The starting design is a nanobody that sits against a mostly helical face of a PilT protein domain protein from Bacillota, using its three CDR loops and part of its framework.

Target sequence: MKILIDTNIILDVLLNRRPFVEKSARLFELAEKEKLEAFITSNSVTDIVYILRKAYRMEEIRNYLLIMFGFIKILNVAANDVVSALKMDVKDFEDAIIMQCAKQNGMDIIVSRNKKDFAGSPVKCLTVDEWYNEYCSNY

Starting nanobody: EVQLVESGGGLVQAGGSLRLSCVASGIEKIGYFLAWYRQPPGNERDWVATIMFSRTQQADSVKGRFTVSRDNAKNTLYLQMNSLEPEDTATYYCWDILKRIWGQGTLVTVSS

Co-folded model of the target and the binder:
């Protein structure tokens, strides 16, 4: 199963954001055990670093993210993905990029904290709770 | 409330070895996202090593000398410290990344 996650799934874990942290950490455990493939878009990493600087030193951010990206794969955002996302009738441009990349890279689902942002997505979107309840018992 | 307790610190001569341990209090399991930090006398806490599940990384200053590991059966985080140098003198802390809790600290003193 190929899962594209948004920035919040990583931030929830590294900033201990309740109530989301435990189920997001379970997703990462399954990815580390190779029971699923977890992905994030490259532009999301920039946002993650920016937010983490408020809580961590840059050395810490580097070490944590380099370990995590050993089991979370980073997807390229190509120029044509940006152009295609701009043509989509989607309010949040970052979400349009995620939808476009999920489609172009054959993702099975998108996991996000707020699935309302992904209304009309060509790839099924679940909250982390919905993913946990629907798929986590299979592992 | 989960508490982390370090042990294994002490006085050691340069070139020597120590193994530090960190356990969670009571019946709690130690987490999977853990780090070791150290605070040299009169200085800020510095990152030493991180373990997430089975994956590890060490600071450049200790790479090749220190090894972080986790024993699930004993519910214990370890830091194996070899080829100790006087610059390694510090209070060592374990840090639970997800819960954002520090241990109490264990003092390591390396004499020349």

All structures and binding changes described here are computational predictions, and none has been checked by experiment. Residues are numbered sequentially along each chain, with no antibody scheme.

CDR2 supplies much of the interface. Binder T50, M52 and Q57 gather around target I67, binder F53 lies against target F28, E29, E32 and F71, and binder R55 pairs with target E32 while hydrogen bonding to the backbone of target G70. In CDR1, F33 covers target V13 and F28, and CDR3 reaches target V13, N16, Y56 and Y64. From the framework, Y37 hydrogen bonds to target E60 and Y64, W47 rests on target E59 and N63, and D46 forms a salt bridge with target R57. This is the first working design, and every substitution below is in the binder.

The first candidate combines M52->W and F53->K, and predicted affinity falls sharply. The methionine nestles against target Y64, I67 and M68, and the phenylalanine meets the rings of target F28 and F71. The altered binder cannot be placed reliably, so its contacts are unknown. Tryptophan may be too bulky, or lysine ill suited to an aromatic patch.

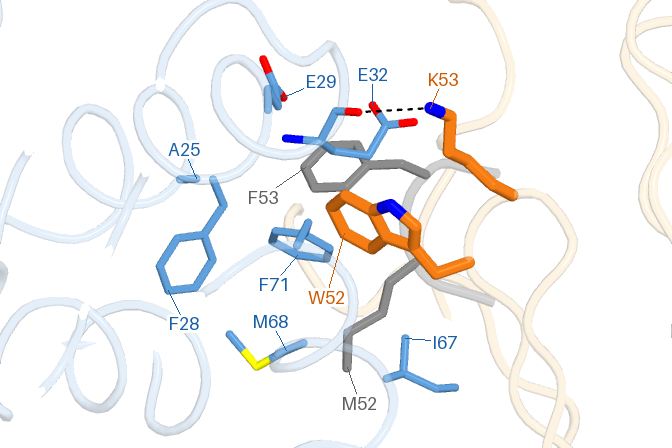
M52->W and F53->K near target F28, I67, M68 and F71, with old side chains gray, new ones orange and target residues blue. The close-ups each come from a single predicted structure, whose polar contacts are dashed; some don't hold up in repeat predictions, and the text doesn't count them.

Q57->R gives a better predicted binder. The glutamine lies against target N63 and I67. Arginine keeps both contacts, adds a hydrogen bond to N63 and reaches target L66. Its longer chain probably covers more of the helix while delivering a hydrogen bond donor at its tip. The substitution joins the working design.

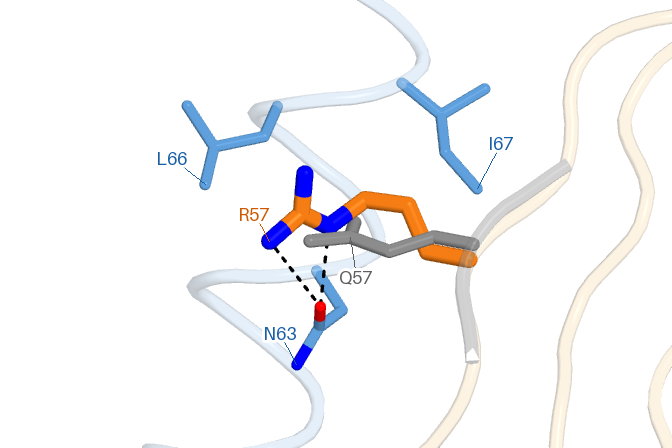
Q57->R beside target N63, L66 and I67.

M52->Y with R55->N is strongly disfavored by the calculation. The pair replaces the methionine on target Y64, I67 and M68 and the arginine that links target E32, G70 and F71. No dependable pose emerges. A large ring at binder position 52 is again a suspect, although the missing arginine could also account for the drop.

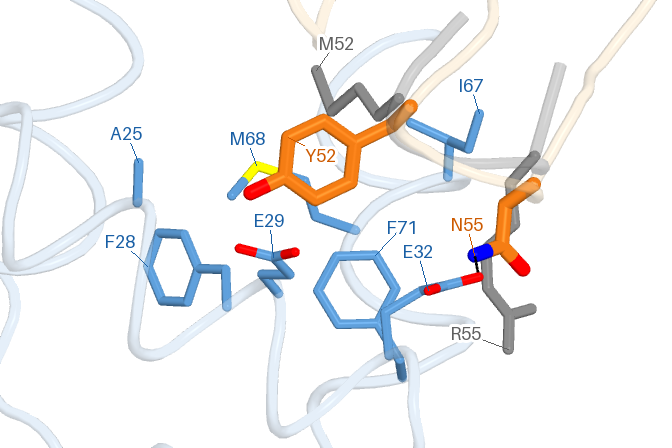
M52->Y and R55->N among target E32, I67, M68 and F71.

L98->F is expected to hurt. Leucine touches target V13, and its backbone hydrogen bonds to target N16. Phenylalanine keeps V13 and adds target V21, but the hydrogen bond disappears, as do framework salt bridges to target R57. Making room for the ring may nudge the whole binder, so that a local gain costs contacts farther away.

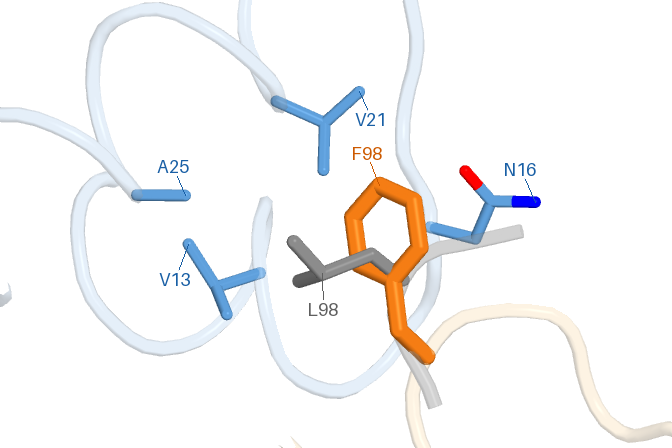
L98->F beside target V13, N16, V21 and A25.

With F53->L, predicted affinity falls. Leucine touches the same target residues as phenylalanine, namely F28, E29, E32 and F71, but framework contacts with target R57, E59 and E60 are lost. Having the same neighbors does not guarantee the same fit, and a flat ring probably matches this aromatic patch better than a smaller, branched side chain.

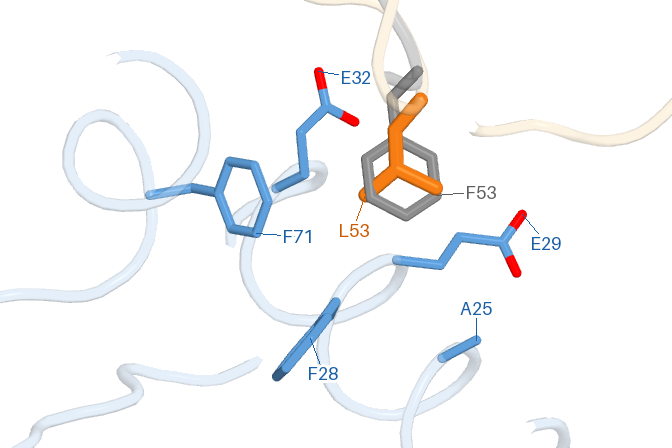
F53->L against target F28, E29, E32 and F71.

G31->S and L98->V together are favored by the calculation. Binder position 31 has no lasting target contact before or after. Valine only grazes target V13, N16 and V21, giving up leucine's firmer contacts, but binder Y32 now meets target E29, binder F33 meets target M68, and binder R100 meets target L15. The smaller residue may let the loops settle, though the serine could also contribute. Both are carried forward.

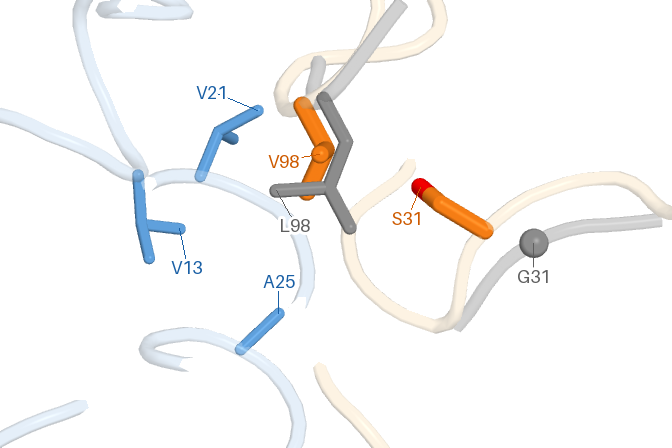
L98->V and G31->S, with target V13, V21 and A25.

Combining Y32->S with R57->Q makes a poorer predicted binder. Tyrosine leans on target E29 and hydrogen bonds to it, whereas serine makes no stable contact. Glutamine retains target I67 but loses the arginine's hold on target N63 and L66. This reverses an earlier gain, so the tyrosine's share of the loss is uncertain.

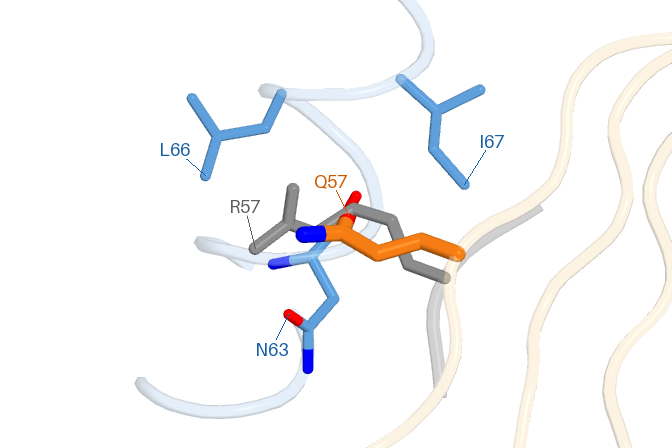
R57->Q beside target N63, L66 and I67.

I30->L is predicted to be harmless, with no clear benefit either. Neither side chain stays in contact with the target, which fits the indifference to swapping similar hydrophobic residues. Elsewhere, binder V98 gains a backbone hydrogen bond to target N16, and binder F33 leaves target M68. The working design keeps isoleucine.

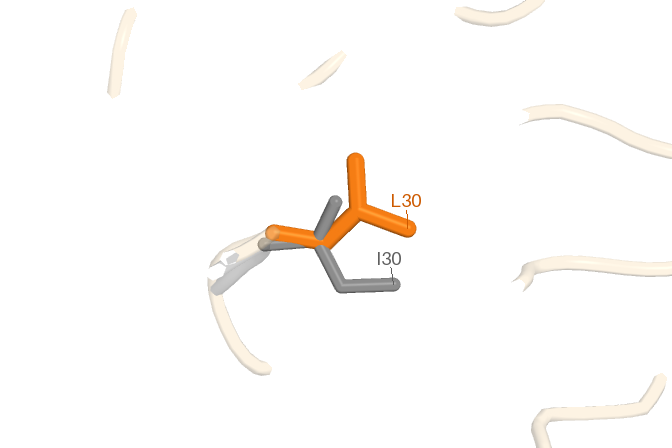
I30->L, with no target residue close enough to be drawn.

M52->S with F53->Y leaves predicted affinity about the same. Serine trades methionine's packing against target Y64, I67 and M68 for a hydrogen bond to target E32. Tyrosine leaves target F28, E29 and F71 to lie along target E32 and K33, bonding to E32 through its backbone. Binder Y32 takes over target F28 and F71, which may compensate by keeping a ring on that patch. Neither substitution is kept.

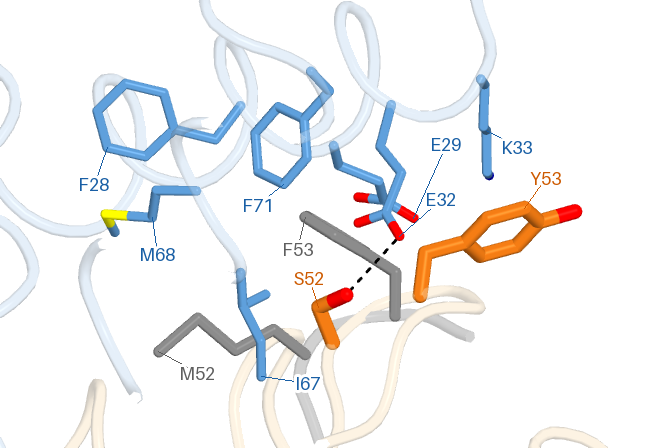
F53->Y and M52->S near target F28, E32, K33, I67 and F71.

A35->M and I97->W are predicted to be very harmful as a pair. Methionine presses on target Y64, which alanine hardly reaches, and tryptophan extends isoleucine's contact with Y64 to target L14 and Y56. Meanwhile binder F33 loses target V13 and F28, and binder Y32 loses target E29. Two enlarged side chains around the same tyrosine may crowd CDR1 out of place.

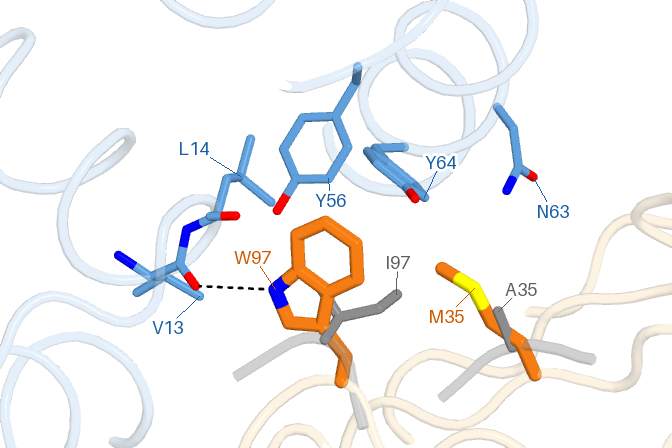
I97->W and A35->M around target L14, Y56 and Y64.

Predicted affinity falls steeply with R57->I and V98->H. Isoleucine still touches target N63 and I67, but it lacks arginine's hydrogen bond and its reach to target L66. Histidine settles on target N16 in place of valine's light contacts, while binder F33 loses target F28 and M68. Either the lost arginine or a larger, more polar residue at binder position 98 could be responsible.

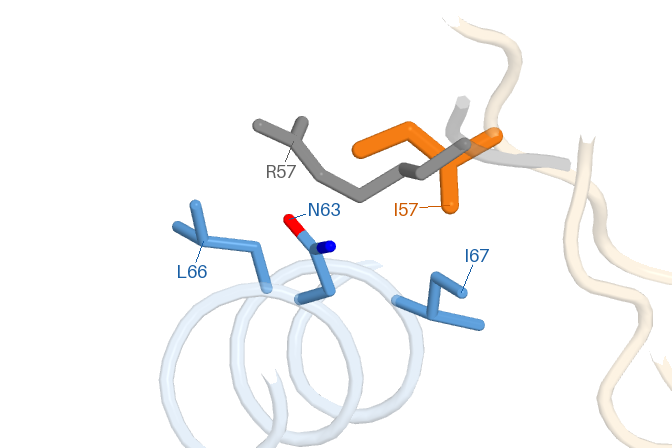
R57->I beside target N63, L66 and I67.

The calculation disfavors R55->S. In the working design, this arginine stretches across target I67, G70 and F71 and hydrogen bonds to the backbone of G70. Serine offers only a hydrogen bond to target E32. Because the substitution comes alone, it points directly to the arginine's value, which probably lies in combining packing with a long polar reach.

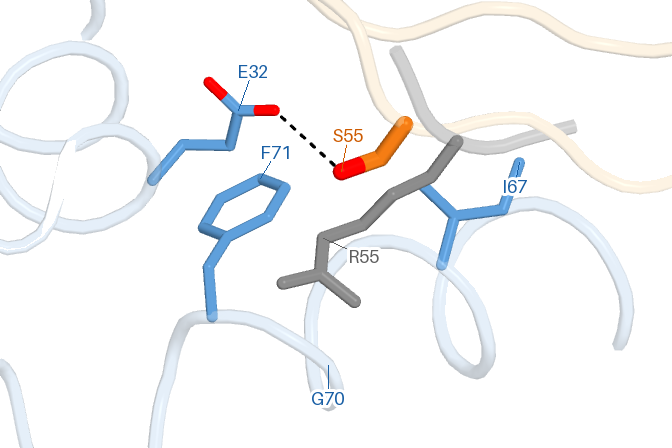
R55->S near target E32, I67, G70 and F71.

With F33->Y and R100->G, predicted affinity rises. Tyrosine keeps target V13 and exchanges target F28 and M68 for A25, where it also hydrogen bonds to the backbone. Glycine gives up arginine's contacts with target L14, L15 and Y56 and only brushes target N16 and R18. Binder W47 gains target Y64, and binder D60 gains a backbone hydrogen bond to target E59, though this brings two negative charges close. The new hydroxyl may anchor CDR1, or glycine may let CDR3 relax. Both substitutions enter the working design.

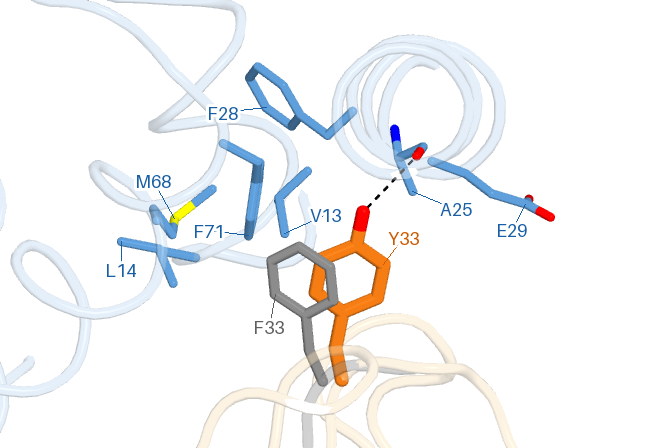
F33->Y among target V13, A25, F28 and M68.

Y33->K produces a much poorer predicted binder. Lysine leaves the tyrosine's site on target V13 and A25 and hydrogen bonds instead to target Y56 and the backbone of target L14. The binder shifts, and its Y37 loses a hydrogen bond to target Y64. A flexible, charged chain apparently cannot replace a ring on this nonpolar surface.

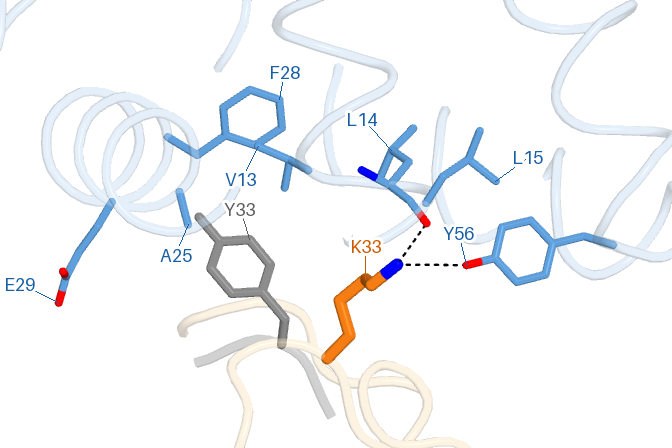
Y33->K with target V13, L14, A25 and Y56.

Y32->H together with R55->D is expected to hurt. Histidine scarcely reaches target E29, where tyrosine rests. Aspartate keeps target I67 but loses target G70 and F71, and binder Y33 comes away from target A25. Aspartate's shortness fits the earlier serine result, and its charge may be unwelcome near target E32, but the histidine's effect cannot be separated out.

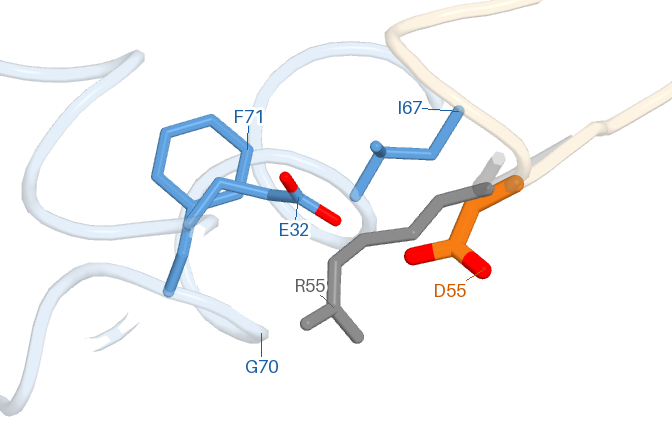
R55->D near target E32, I67, G70 and F71.

The candidate carrying Y33->R and R57->Q is heavily disfavored by the calculation. Arginine loses the tyrosine's hold on target A25, lies against target L14 and Y64, and hydrogen bonds to target Y56 and the backbones of V13 and L14. Glutamine gives up target L66 and the hydrogen bond to target N63. As with lysine, binder Y37 loses its bond to target Y64, suggesting that a long cation at binder position 33 disturbs the wider interface.

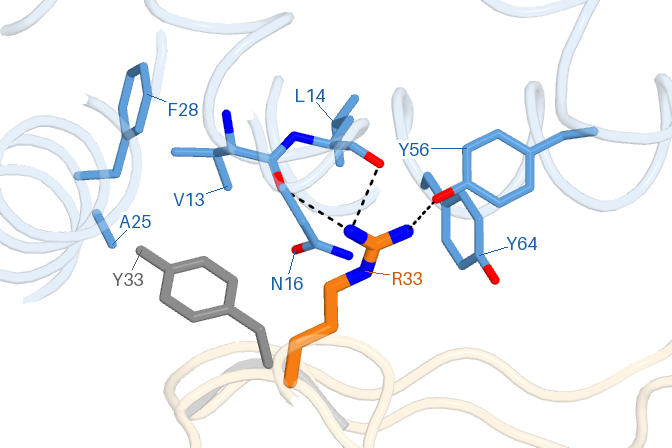
Y33->R among target V13, L14, A25, Y56 and Y64.

Y33->N with I97->V is predicted to be very harmful. Asparagine touches target Y64 instead of V13 and A25. At binder position 97, the backbone hydrogen bond moves from target N16 to Y56, and valine lies against target Y56 and Y64. The whole pose changes. Loss of the ring is a plausible cause, given the other replacements of binder Y33, though valine may add to it.

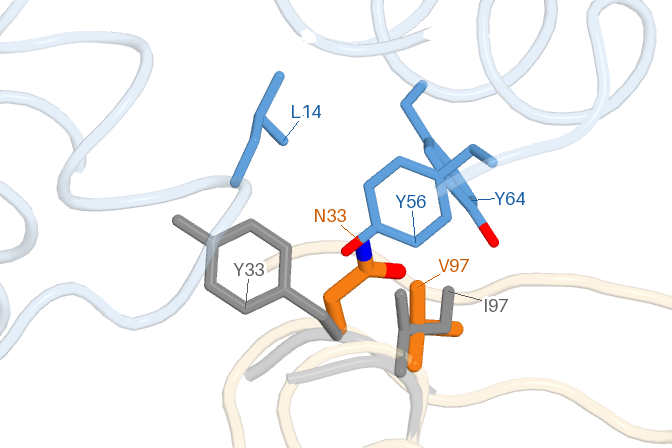
I97->V and Y33->N near target L14, Y56 and Y64, with the old binder laid onto the new pose.

R55->A and V98->I lower predicted affinity. Alanine merely skims target I67 and loses the arginine's contacts with target G70 and F71. Isoleucine preserves valine's packing on target V21 and A25 and its backbone bond to target R18, but binder positions 97 and 98 both lose backbone bonds to target N16. Shortening the arginine is a likely cost, and the extra bulk in CDR3 may be another.

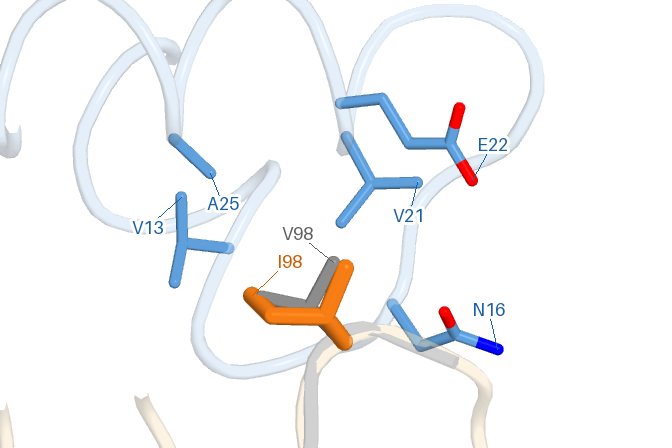
V98->I beside target V13, N16, V21 and A25.

The best design overall carries G31->S, F33->Y, Q57->R, L98->V and R100->G. It is a far better predicted binder than the starting nanobody, and its interface is modelled with confidence.

Final nanobody: EVQLVESGGGLVQAGGSLRLSCVASGIEKISYYLAWYRQPPGNERDWVATIMFSRTRQADSVKGRFTVSRDNAKNTLYLQMNSLEPEDTATYYCWDIVKGIWGQGTLVTVSS

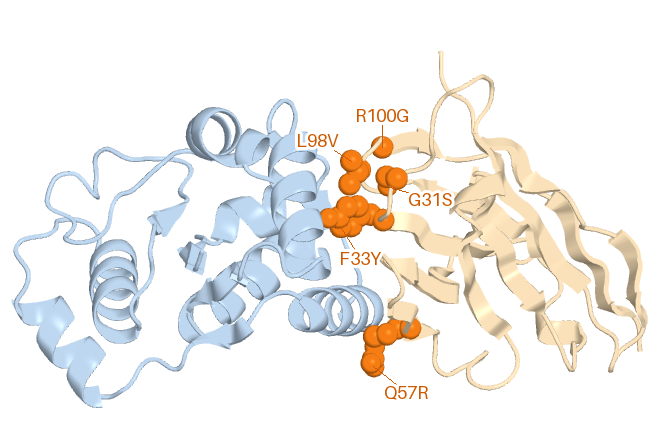
The final complex, with the target pale blue, the binder pale orange and side chains that differ from the start as orange spheres.

The predictions favor a binder that covers this target's nonpolar patches and hydrogen bonds along their edges. Binder position 33 calls for an aromatic ring, and in the best design tyrosine spans target V13 and A25. Arginine is preferred at binder position 55, reaching target G70 and F71, and at binder position 57, reaching target N63 and L66. Target F28 and F71 appear to want an aromatic partner, supplied here by binder F53. Methionine suits binder position 52, although serine is tolerated alongside tyrosine at 53.

In CDR3, the favored combination is compact, with valine at 98, glycine at 100 and backbone hydrogen bonds to target N16 and R18. Framework Y37, D46 and W47 hold the target's stretch from R57 to Y64, though no substitution tests them directly. The calculations argue against positive charge at binder position 33, shorter side chains at 55 or 57, leucine at 53 and rings at 98. On the weaker evidence of paired substitutions, they also discourage large rings at binder position 52 and added bulk at 35 and 97 together.